Recognition of ribonuclease VapC by a helical minibinder

The binding site on ribonuclease VapC from Actinomycetota posed a problem of mixed chemistry. Nonpolar side chains lay among charged groups and exposed backbone, so a partner had to cover the greasy patches without leaving polar atoms buried and unpaired.

Target sequence: MAVPLLVTSHPQHVAISQWAMGRRLGLSGHALAETYSVLTRLPGDARVDPADAVTLIDENFPEPLQLSADAAGGAHREFARRGVAGGATYDGLVALAAHEHGAVLVTRDARAKATYDAIGVNTEVLAGA

Starting binder, 85 residues: HHSSPAYRRSLAQLALEALQFAWLGNVTDSDLEALLDRAEKDAKKYGASPLNYYAVVAVVYELIPSAARRLRKLFEERFPEEAKQ

Predicted complex (target, then binder):
């Protein structure tokens, strides 16, 4: 799964977790739609109706970090140029989107670090345990 | 209490936090403990069962079996009476 997170200096905002306090967050790829899907199928009293799910998502992930059509159309050329291949191309798409928006990519998946470095995106690797 | 808009929002916010941990990759026992800490705090605040909060996180992790198993174990350790229900 690919989740580029935007980390910038901004006034305190509603944060989902402690590490995100004081940061503006964004999601890339289909993660926004996946979040909506999960929220609208939660059990019982937790189920969020569609309009409230949109509001909740926009409050927590205010920055759309979608790769532009031009960059998406040339991603295969960029991957070849930078030595990104195979399954690493999915990490590459996340990195391209974050890089295009000047965002810091936040991850605990250190295995993807080589791909992120090849693309040149600013990366913050969070400690796991 | 447990039907209020604030209570319902607390359940949805926990789901978002669980999703965020999943998207960062390699969901850890520390992440799961943080989710259960919030579940305990909010369950007390709204007079609800911690089981309701567990159910929400379990949906988020239904496709990550290792996280789901570890969540269940940690929930049973922290809330043994609720886990029997």
């Amino acid at each position: 799964m690919a989740v580029p997170l935007l980390v910038t200096s901004h006034p305190q905002h509603v944060a989902i977790s402690q590490w995100a306090m004081g940061r503006r967050l964004g999601l890339s790829g289909h993660a926004l739609a996946e979040t909506y899907s999960v929220l609208t199928r939660l059990p019982g009293d937790a189920r969020v109706d569609p309009a409230d799910a949109v509001t909740l998502i926009d409050e927590n992930f205010p920055e759309p970090l979608q790769l532009s059509a031009d960059a998406a159309g040339g991603a295969h050329r960029e991957f070849a140029r930078r030595g990104v291949a195979g399954g690493a191309t999915y990490d590459g798409l996340v990195a391209l989107a974050a890089h295009e928006h000047g965002a810091v990519l936040v991850t605990r998946d250190a295995r993807a670090k080589a791909t992120y470095d090849a693309i040149g995106v600013n990366t913050e690797v969070l400690a796991g345990a | 209490h447990h039907s209020s808009p604030a209570y319902r929002r607390s359940l949805a916010q926990l789901a978002l936090e669980a999703l965020q941990f999943a998207w960062l990759g390699n969901v850890t026992d520390s992440d799961l403990e943080a989710l259960l800490d919030r579940a305990e705090k909010d369950a007390k605040k709204y007079g609800a069962s911690p089981l309701n909060y567990y159910a929400v996180v379990a949906v988020v992790y239904e496709l990550i079996p290792s996280a789901a198993r570890r969540l269940r174990k940690l929930f049973e350790e922290r809330f043994p009476e609720e886990a029997k229900q």

The starting binder's first helix ran from the target's D45 loop, past its L39 and T35, to its V106 and R108. The second helix supplied a salt bridge, and the third rested against target P43. Each trial altered the template, meaning the best design up to that point. Every structure and every effect on binding described here came from a computer prediction, with nothing measured in the laboratory.

Trial 1. The binder changes A12→M, L16→N and L24→I were predicted to diminish binding greatly. No reliable complex emerged, and the template stood. In its first helix, L16 had packed against target L39, L56 and N60, while L24 had lain among target W19, V106, R108 and L126. A polar amide may have suited the leucine-lined surroundings of position 16 poorly, but the changes could not be judged separately.

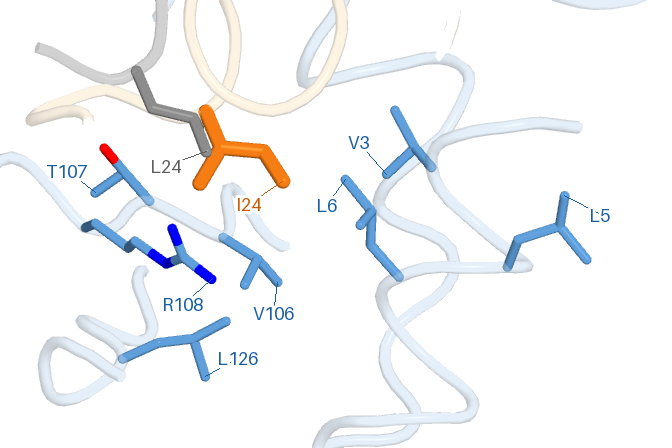
Binder change L24→I near target V106, T107, R108 and L126, with the old side chain gray, the new one orange and target residues blue. Throughout, dashed lines are the polar contacts of just the one model drawn; the text counts only contacts that most of the models share.

Trial 2. With L24→F alone, predicted affinity decreased. The binder could no longer be placed with confidence, and the change was dropped. Leucine had combined nonpolar packing with a backbone hydrogen bond to target R108, and a rigid ring was possibly too bulky to allow both.

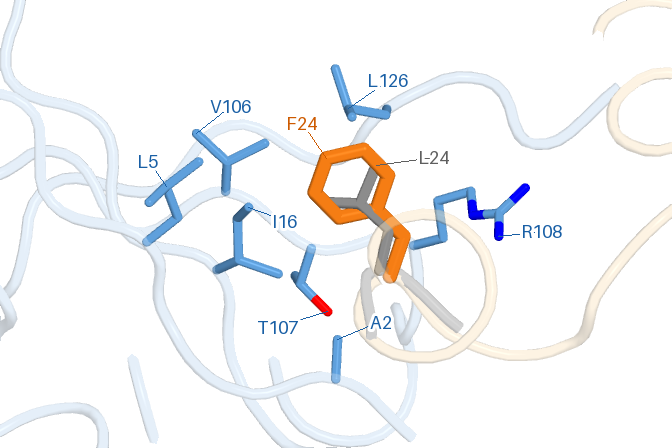
Binder change L24→F near target L5, V106, R108 and L126.

Trial 3. The W23→F variant was superior by the score and became the template. Tryptophan, near the end of the first helix, had packed on target V3, L27, T35 and F61. Phenylalanine kept target V3 and L27 and exchanged the others for A31. The smaller ring probably seated more easily, and it had no indole NH needing a partner.

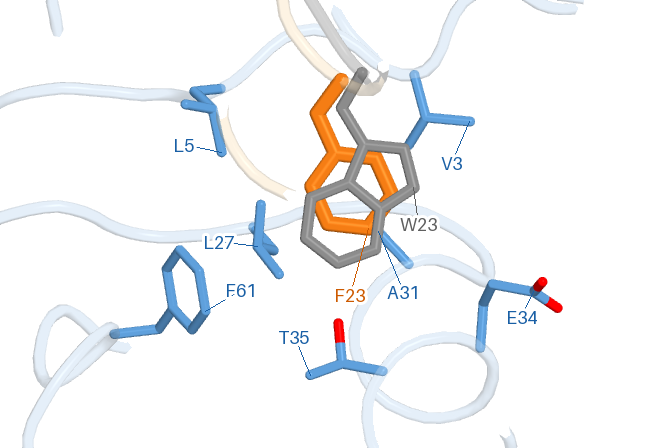
Binder change W23→F among target V3, L27, A31, T35 and F61.

Trial 4. Together, A12→M, E17→D and D31→N proved far inferior by the score. They gave no dependable pose and were discarded. Binder D31, in the second helix, had formed a salt bridge with target R108, which neutral asparagine could not reproduce. Binder A12 had only grazed target L39, L42, V48 and L56, so crowding by methionine was another possible cause.

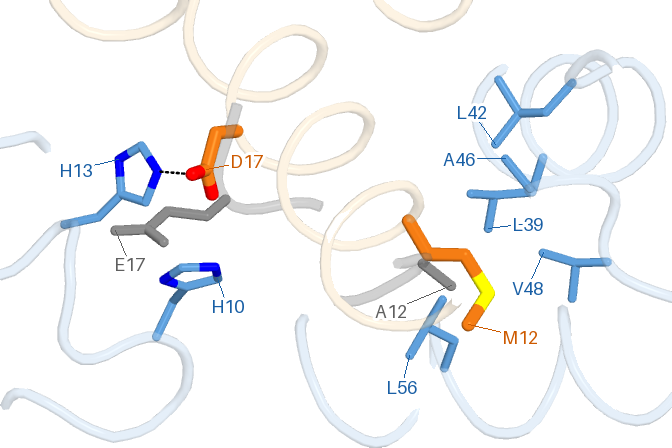
Binder changes A12→M and E17→D, with target L39, L42, V48 and L56.

Trial 5. Q13→L, V59→F and L63→K were jointly predicted to boost binding, and all entered the template. In the third helix, binder V59 had covered target L42 and P43, and phenylalanine extended this to V38 and R41. Binder L13 brushed target L56 and N60 as well as I16, whereas position 63 made no lasting contact before or after. Binder Q20 also settled against target I16. The source of the gain remained open.

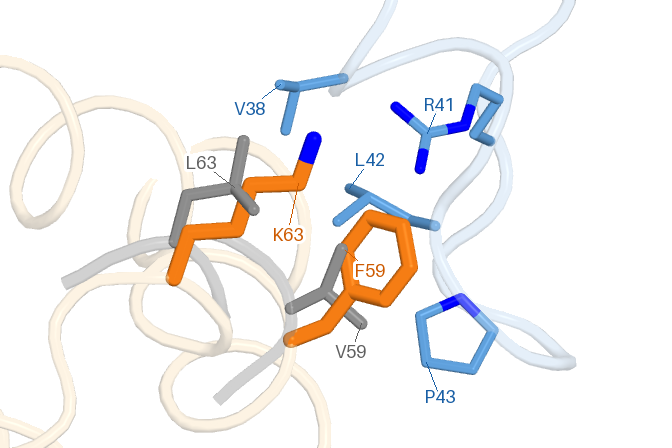
Binder changes V59→F and L63→K, with target V38, R41, L42 and P43.

Trial 6. On its own, L24→I was predicted to be harmless, with no clear gain, and the template was retained. Isoleucine lost contact with target L5 and packed on T107 where leucine had made a backbone hydrogen bond, but it preserved the other packing and the bond to target R108. The pocket apparently accepted either isomer, making this change an unlikely sole cause of the result in trial 1.

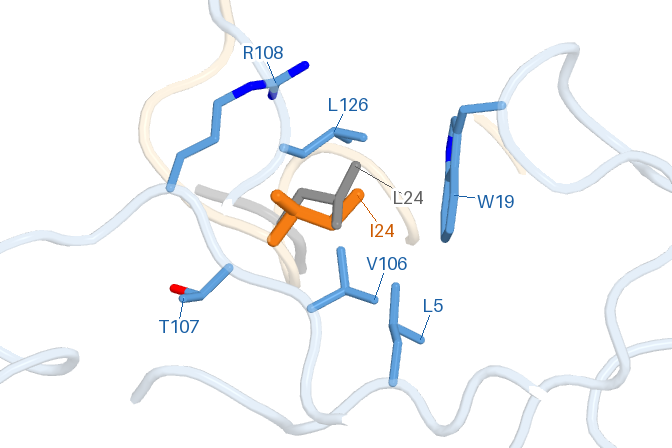
Binder change L24→I among target L5, W19, V106, T107, R108 and L126.

Trial 7. The reversion F59→V left predicted affinity about the same, so phenylalanine stayed. Valine gave up target V38 and R41 but kept L42 and P43, and binder V56 regained contact with target L42. The ring's extra reach thus seemed to count for little, suggesting that the gain in trial 5 owed more to L13, K63 or both.

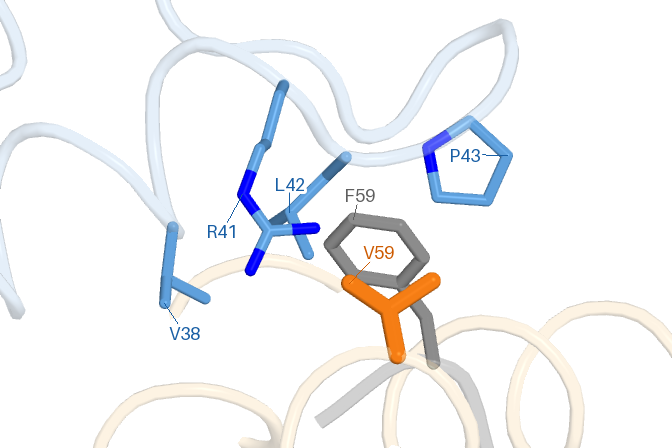
Binder change F59→V beside target V38, R41, L42 and P43.

Trial 8. L11→M, E17→S and L19→F were predicted to be very harmful and were not kept. Binder M11 still met target D45 and A46, and F19 still met target T35 and V38, so neither found a new partner. Serine lost the glutamate's light touch on target I16 and S17, and binder L16 and Q20 also lost contacts there. The larger ring may have pushed the helix away, though this was not tested alone.

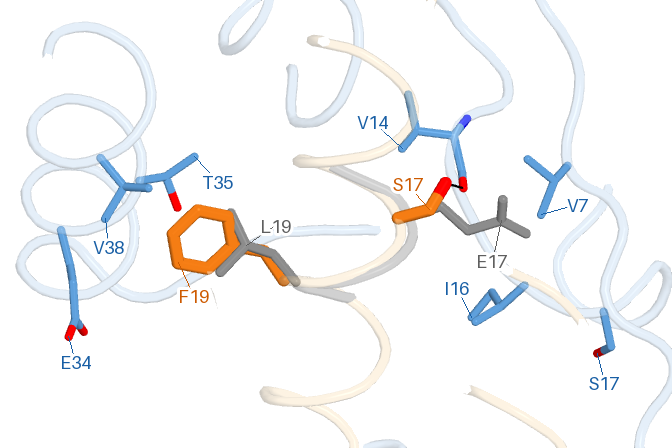
Binder changes L19→F and E17→S near target I16, S17, T35 and V38.

Trial 9. Predicted affinity decreased with R8→K, L11→F, L16→V and F23→N, leaving the template in place. Lysine kept arginine's hydrogen bond to the backbone of target D45 but not that to R47. Binder F11 lost target D45, and the shorter V16 lost target I16 and N60. Asparagine at 23 let go of target V3 and L27, retaining only L5. Thinner packing along the whole helix was a plausible explanation.

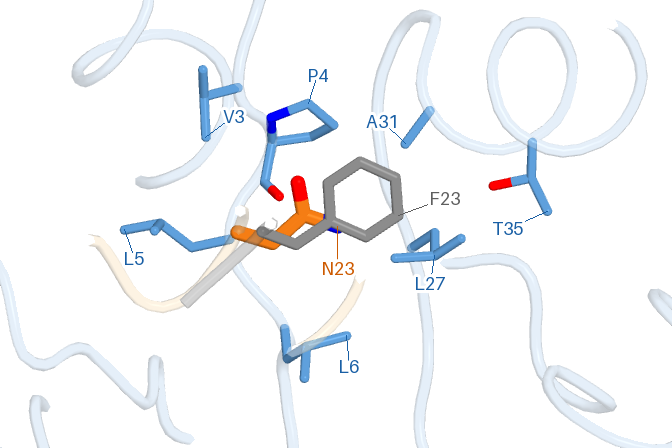
Binder change F23→N near target V3, L5, L27 and A31.

Trial 10. The combination L14→G, Q20→A, L24→I and D29→K was superior by the score and supplied the next template. Alanine surrendered glutamine's packing on target I16 and F61 and its hydrogen bond to S17. However, binder I24 reached target V3, and binder R9, F21 and T28 gained packing on target L56, W19 and R108, respectively. Positions 14 and 29 had no steady target contact in either form. Since L24→I alone had been neutral, the gain probably required another change, perhaps the smaller residue at 20 letting the helix resettle.

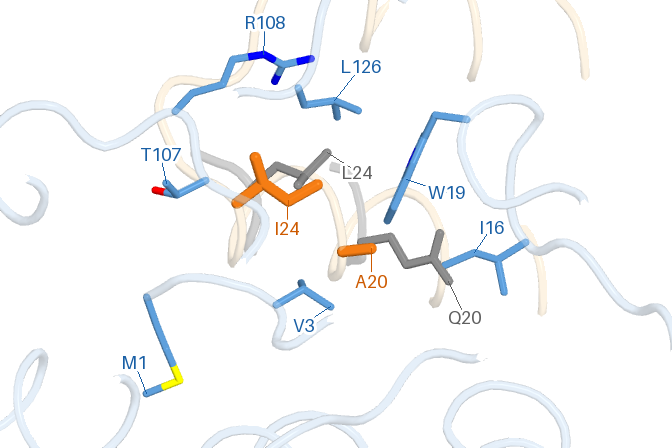
Binder changes L24→I and Q20→A among target V3, I16, W19, R108 and L126.

Trial 11. A22→W, I24→K, N26→I and V56→Y were predicted to diminish binding severely. The set yielded no trustworthy complex and was abandoned. Lysine would have carried a positive charge into a largely nonpolar pocket beside target R108, a likely penalty. Larger rings at binder positions 22 and 56, formerly next to target M1 and L42, may have added crowding.

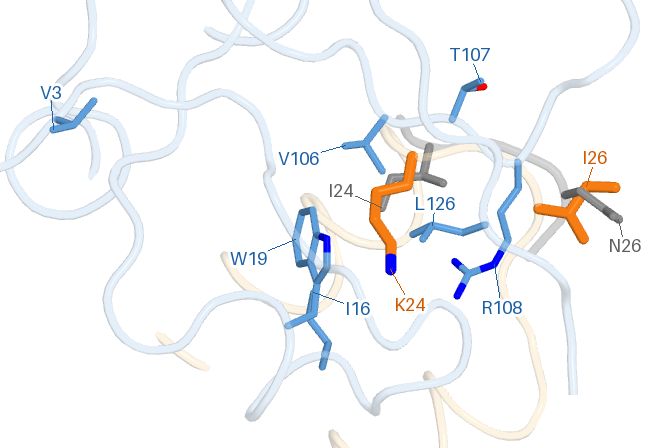
Binder changes I24→K and N26→I near target V3, W19, V106, R108 and L126.

Trial 12. With A12→V, F23→R and I24→T, predicted affinity decreased sharply, and the template was unchanged. Valine packed on target V48 and L56. Arginine formed a salt bridge with target E34 and hydrogen bonds to A31 and T35, but left V3 and L27. Threonine hydrogen-bonded to target R108 while losing the rest of the pocket. The new polar bonds apparently could not repay the lost nonpolar burial, since such groups must first shed their water.

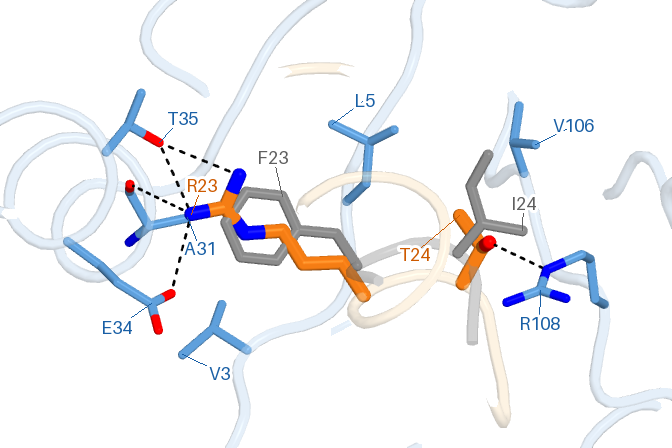
Binder changes I24→T and F23→R near target V3, A31, E34, T35, V106 and R108.

Trial 13. E17→D, F23→L and D31→N were far inferior by the score. No convincing pose was found, and none was adopted. The changes shortened a side chain that had hydrogen-bonded to target S17, removed the ring lying on target V3 and L27, and neutralized the partner of target R108. E17→D and D31→N had also appeared in trial 4, so leucine could not be singled out.

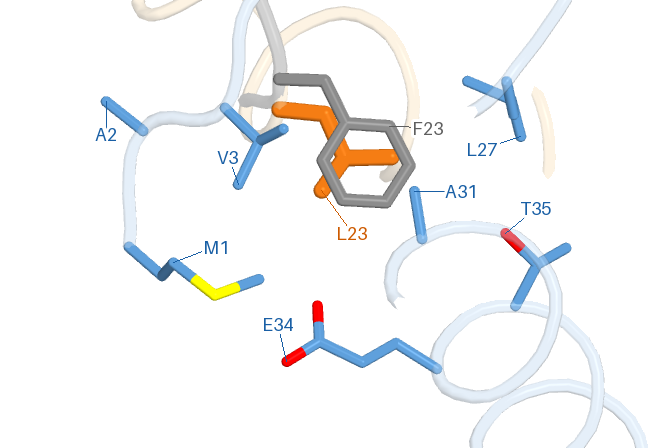
Binder change F23→L near target V3, L27, A31 and E34.

Trial 14. The changes E17→D, L19→I, F21→N and A55→L were predicted to be strongly harmful, and the template remained. Aspartate still packed on target I16 and S17 but lost the hydrogen bond, and asparagine only skimmed target W19, on which phenylalanine had rested. Binder I19 and L55 kept their predecessors' partners. Elsewhere, binder L16 lost target L39 and binder I24 lost target V106, suggesting a shifted helix.

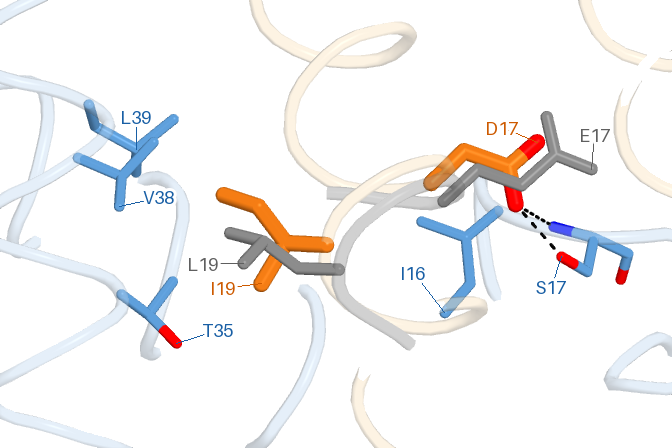
Binder changes E17→D and L19→I near target I16, S17, T35 and V38.

Trial 15. A12→R, S30→E and A48→P were predicted to diminish binding and were set aside. Arginine reached the backbone of target A46 and R47 and packed on V48. Binder E30 lay on target A129 as serine had, and position 48 stayed clear of the target. Binder R9, E17 and F21 each lost an interaction, perhaps because the long arginine displaced their helix, although proline could also have disturbed the fold.

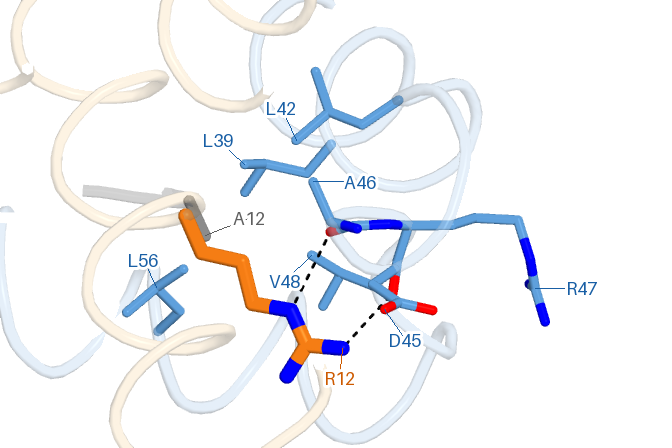
Binder change A12→R near target L42, A46, R47, V48 and L56.

Trial 16. A55→V made no appreciable difference to predicted affinity and was not carried forward. Valine, in the third helix, turned a glancing contact with target P43 into real packing. As at binder position 59, added coverage of this patch seemed to bring little.

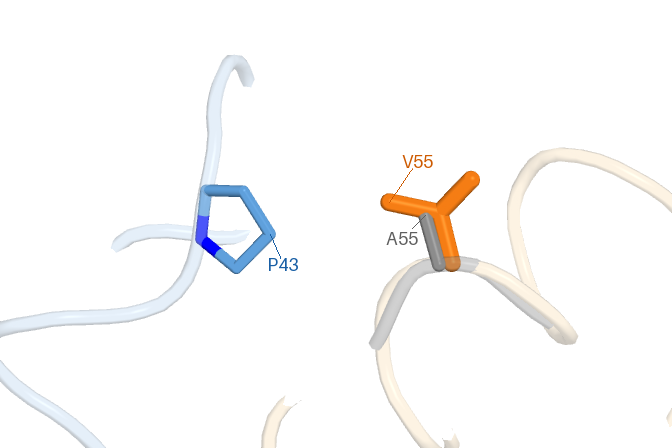
Binder change A55→V beside target P43.

Trial 17. Predicted affinity decreased steeply with F21→Q, F23→I, A55→Q and F59→L. The complex could not be modelled reliably, and the template stood. The changes removed binder rings from target W19, from the V3 and L27 patch, and from L42 and P43. Because position 59 had tolerated valine, the losses at 21 and 23 were the likelier causes.

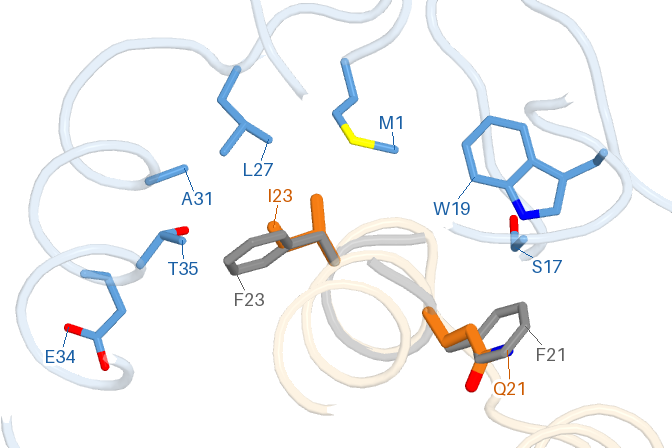
Binder changes F23→I and F21→Q near target W19, L27, A31 and T35.

Trial 18. R8→H, E17→K and A22→V gave a design inferior by the score, which was not retained. Histidine scarcely reached target D45, against which arginine had packed. Lysine kept target I16 but lost the glutamate's hydrogen bond to S17, and valine made no steady contact where alanine had grazed target M1. The weakened polar contacts may have contributed, as may the packing lost by binder R9, L16 and I24.

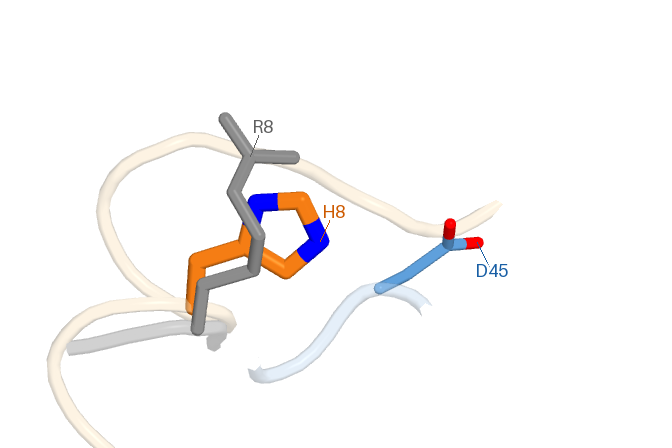
Binder change R8→H beside target D45.

The best design overall was the template from trial 10, carrying Q13→L, L14→G, Q20→A, W23→F, L24→I, D29→K, V59→F and L63→K. It was far superior to the starting binder by the score, and its interface was predicted with confidence.

Final binder: HHSSPAYRRSLALGALEALAFAFIGNVTKSDLEALLDRAEKDAKKYGASPLNYYAVVAFVYEKIPSAARRLRKLFEERFPEEAKQ

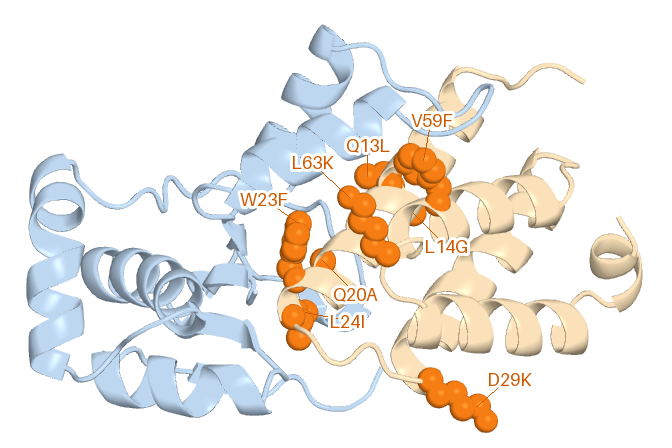
The final complex, with the target pale blue, the binder pale orange and side chains that differ from the start as orange spheres.

The predictions favored a binder anchored by nonpolar side chains of well-matched size on its first helix. Position 23 did best with phenylalanine against target V3 and L27. Position 24 suited leucine or isoleucine, packed among target W19, V106 and L126 and joined backbone to backbone with R108. Binder L16 on target L39 and L56, L19 on target T35 and V38, and F21 on target W19 extended this face, and alanine sufficed at 20.

Around that core, the favored design kept binder D31 paired with target R108, R9 with target E59, E17 with target S17, and R8 against target D45. Support for these residues, and for L16, L19 and F21, came only from modelled contacts and combined changes. Positions 55 and 59, facing target P43, tolerated different nonpolar sizes. The predictions argued against a ring at 24 and, less directly, against enlarging A12 or exchanging nonpolar packing at 16, 21, 23 and 24 for polar groups, even when those groups formed new hydrogen bonds.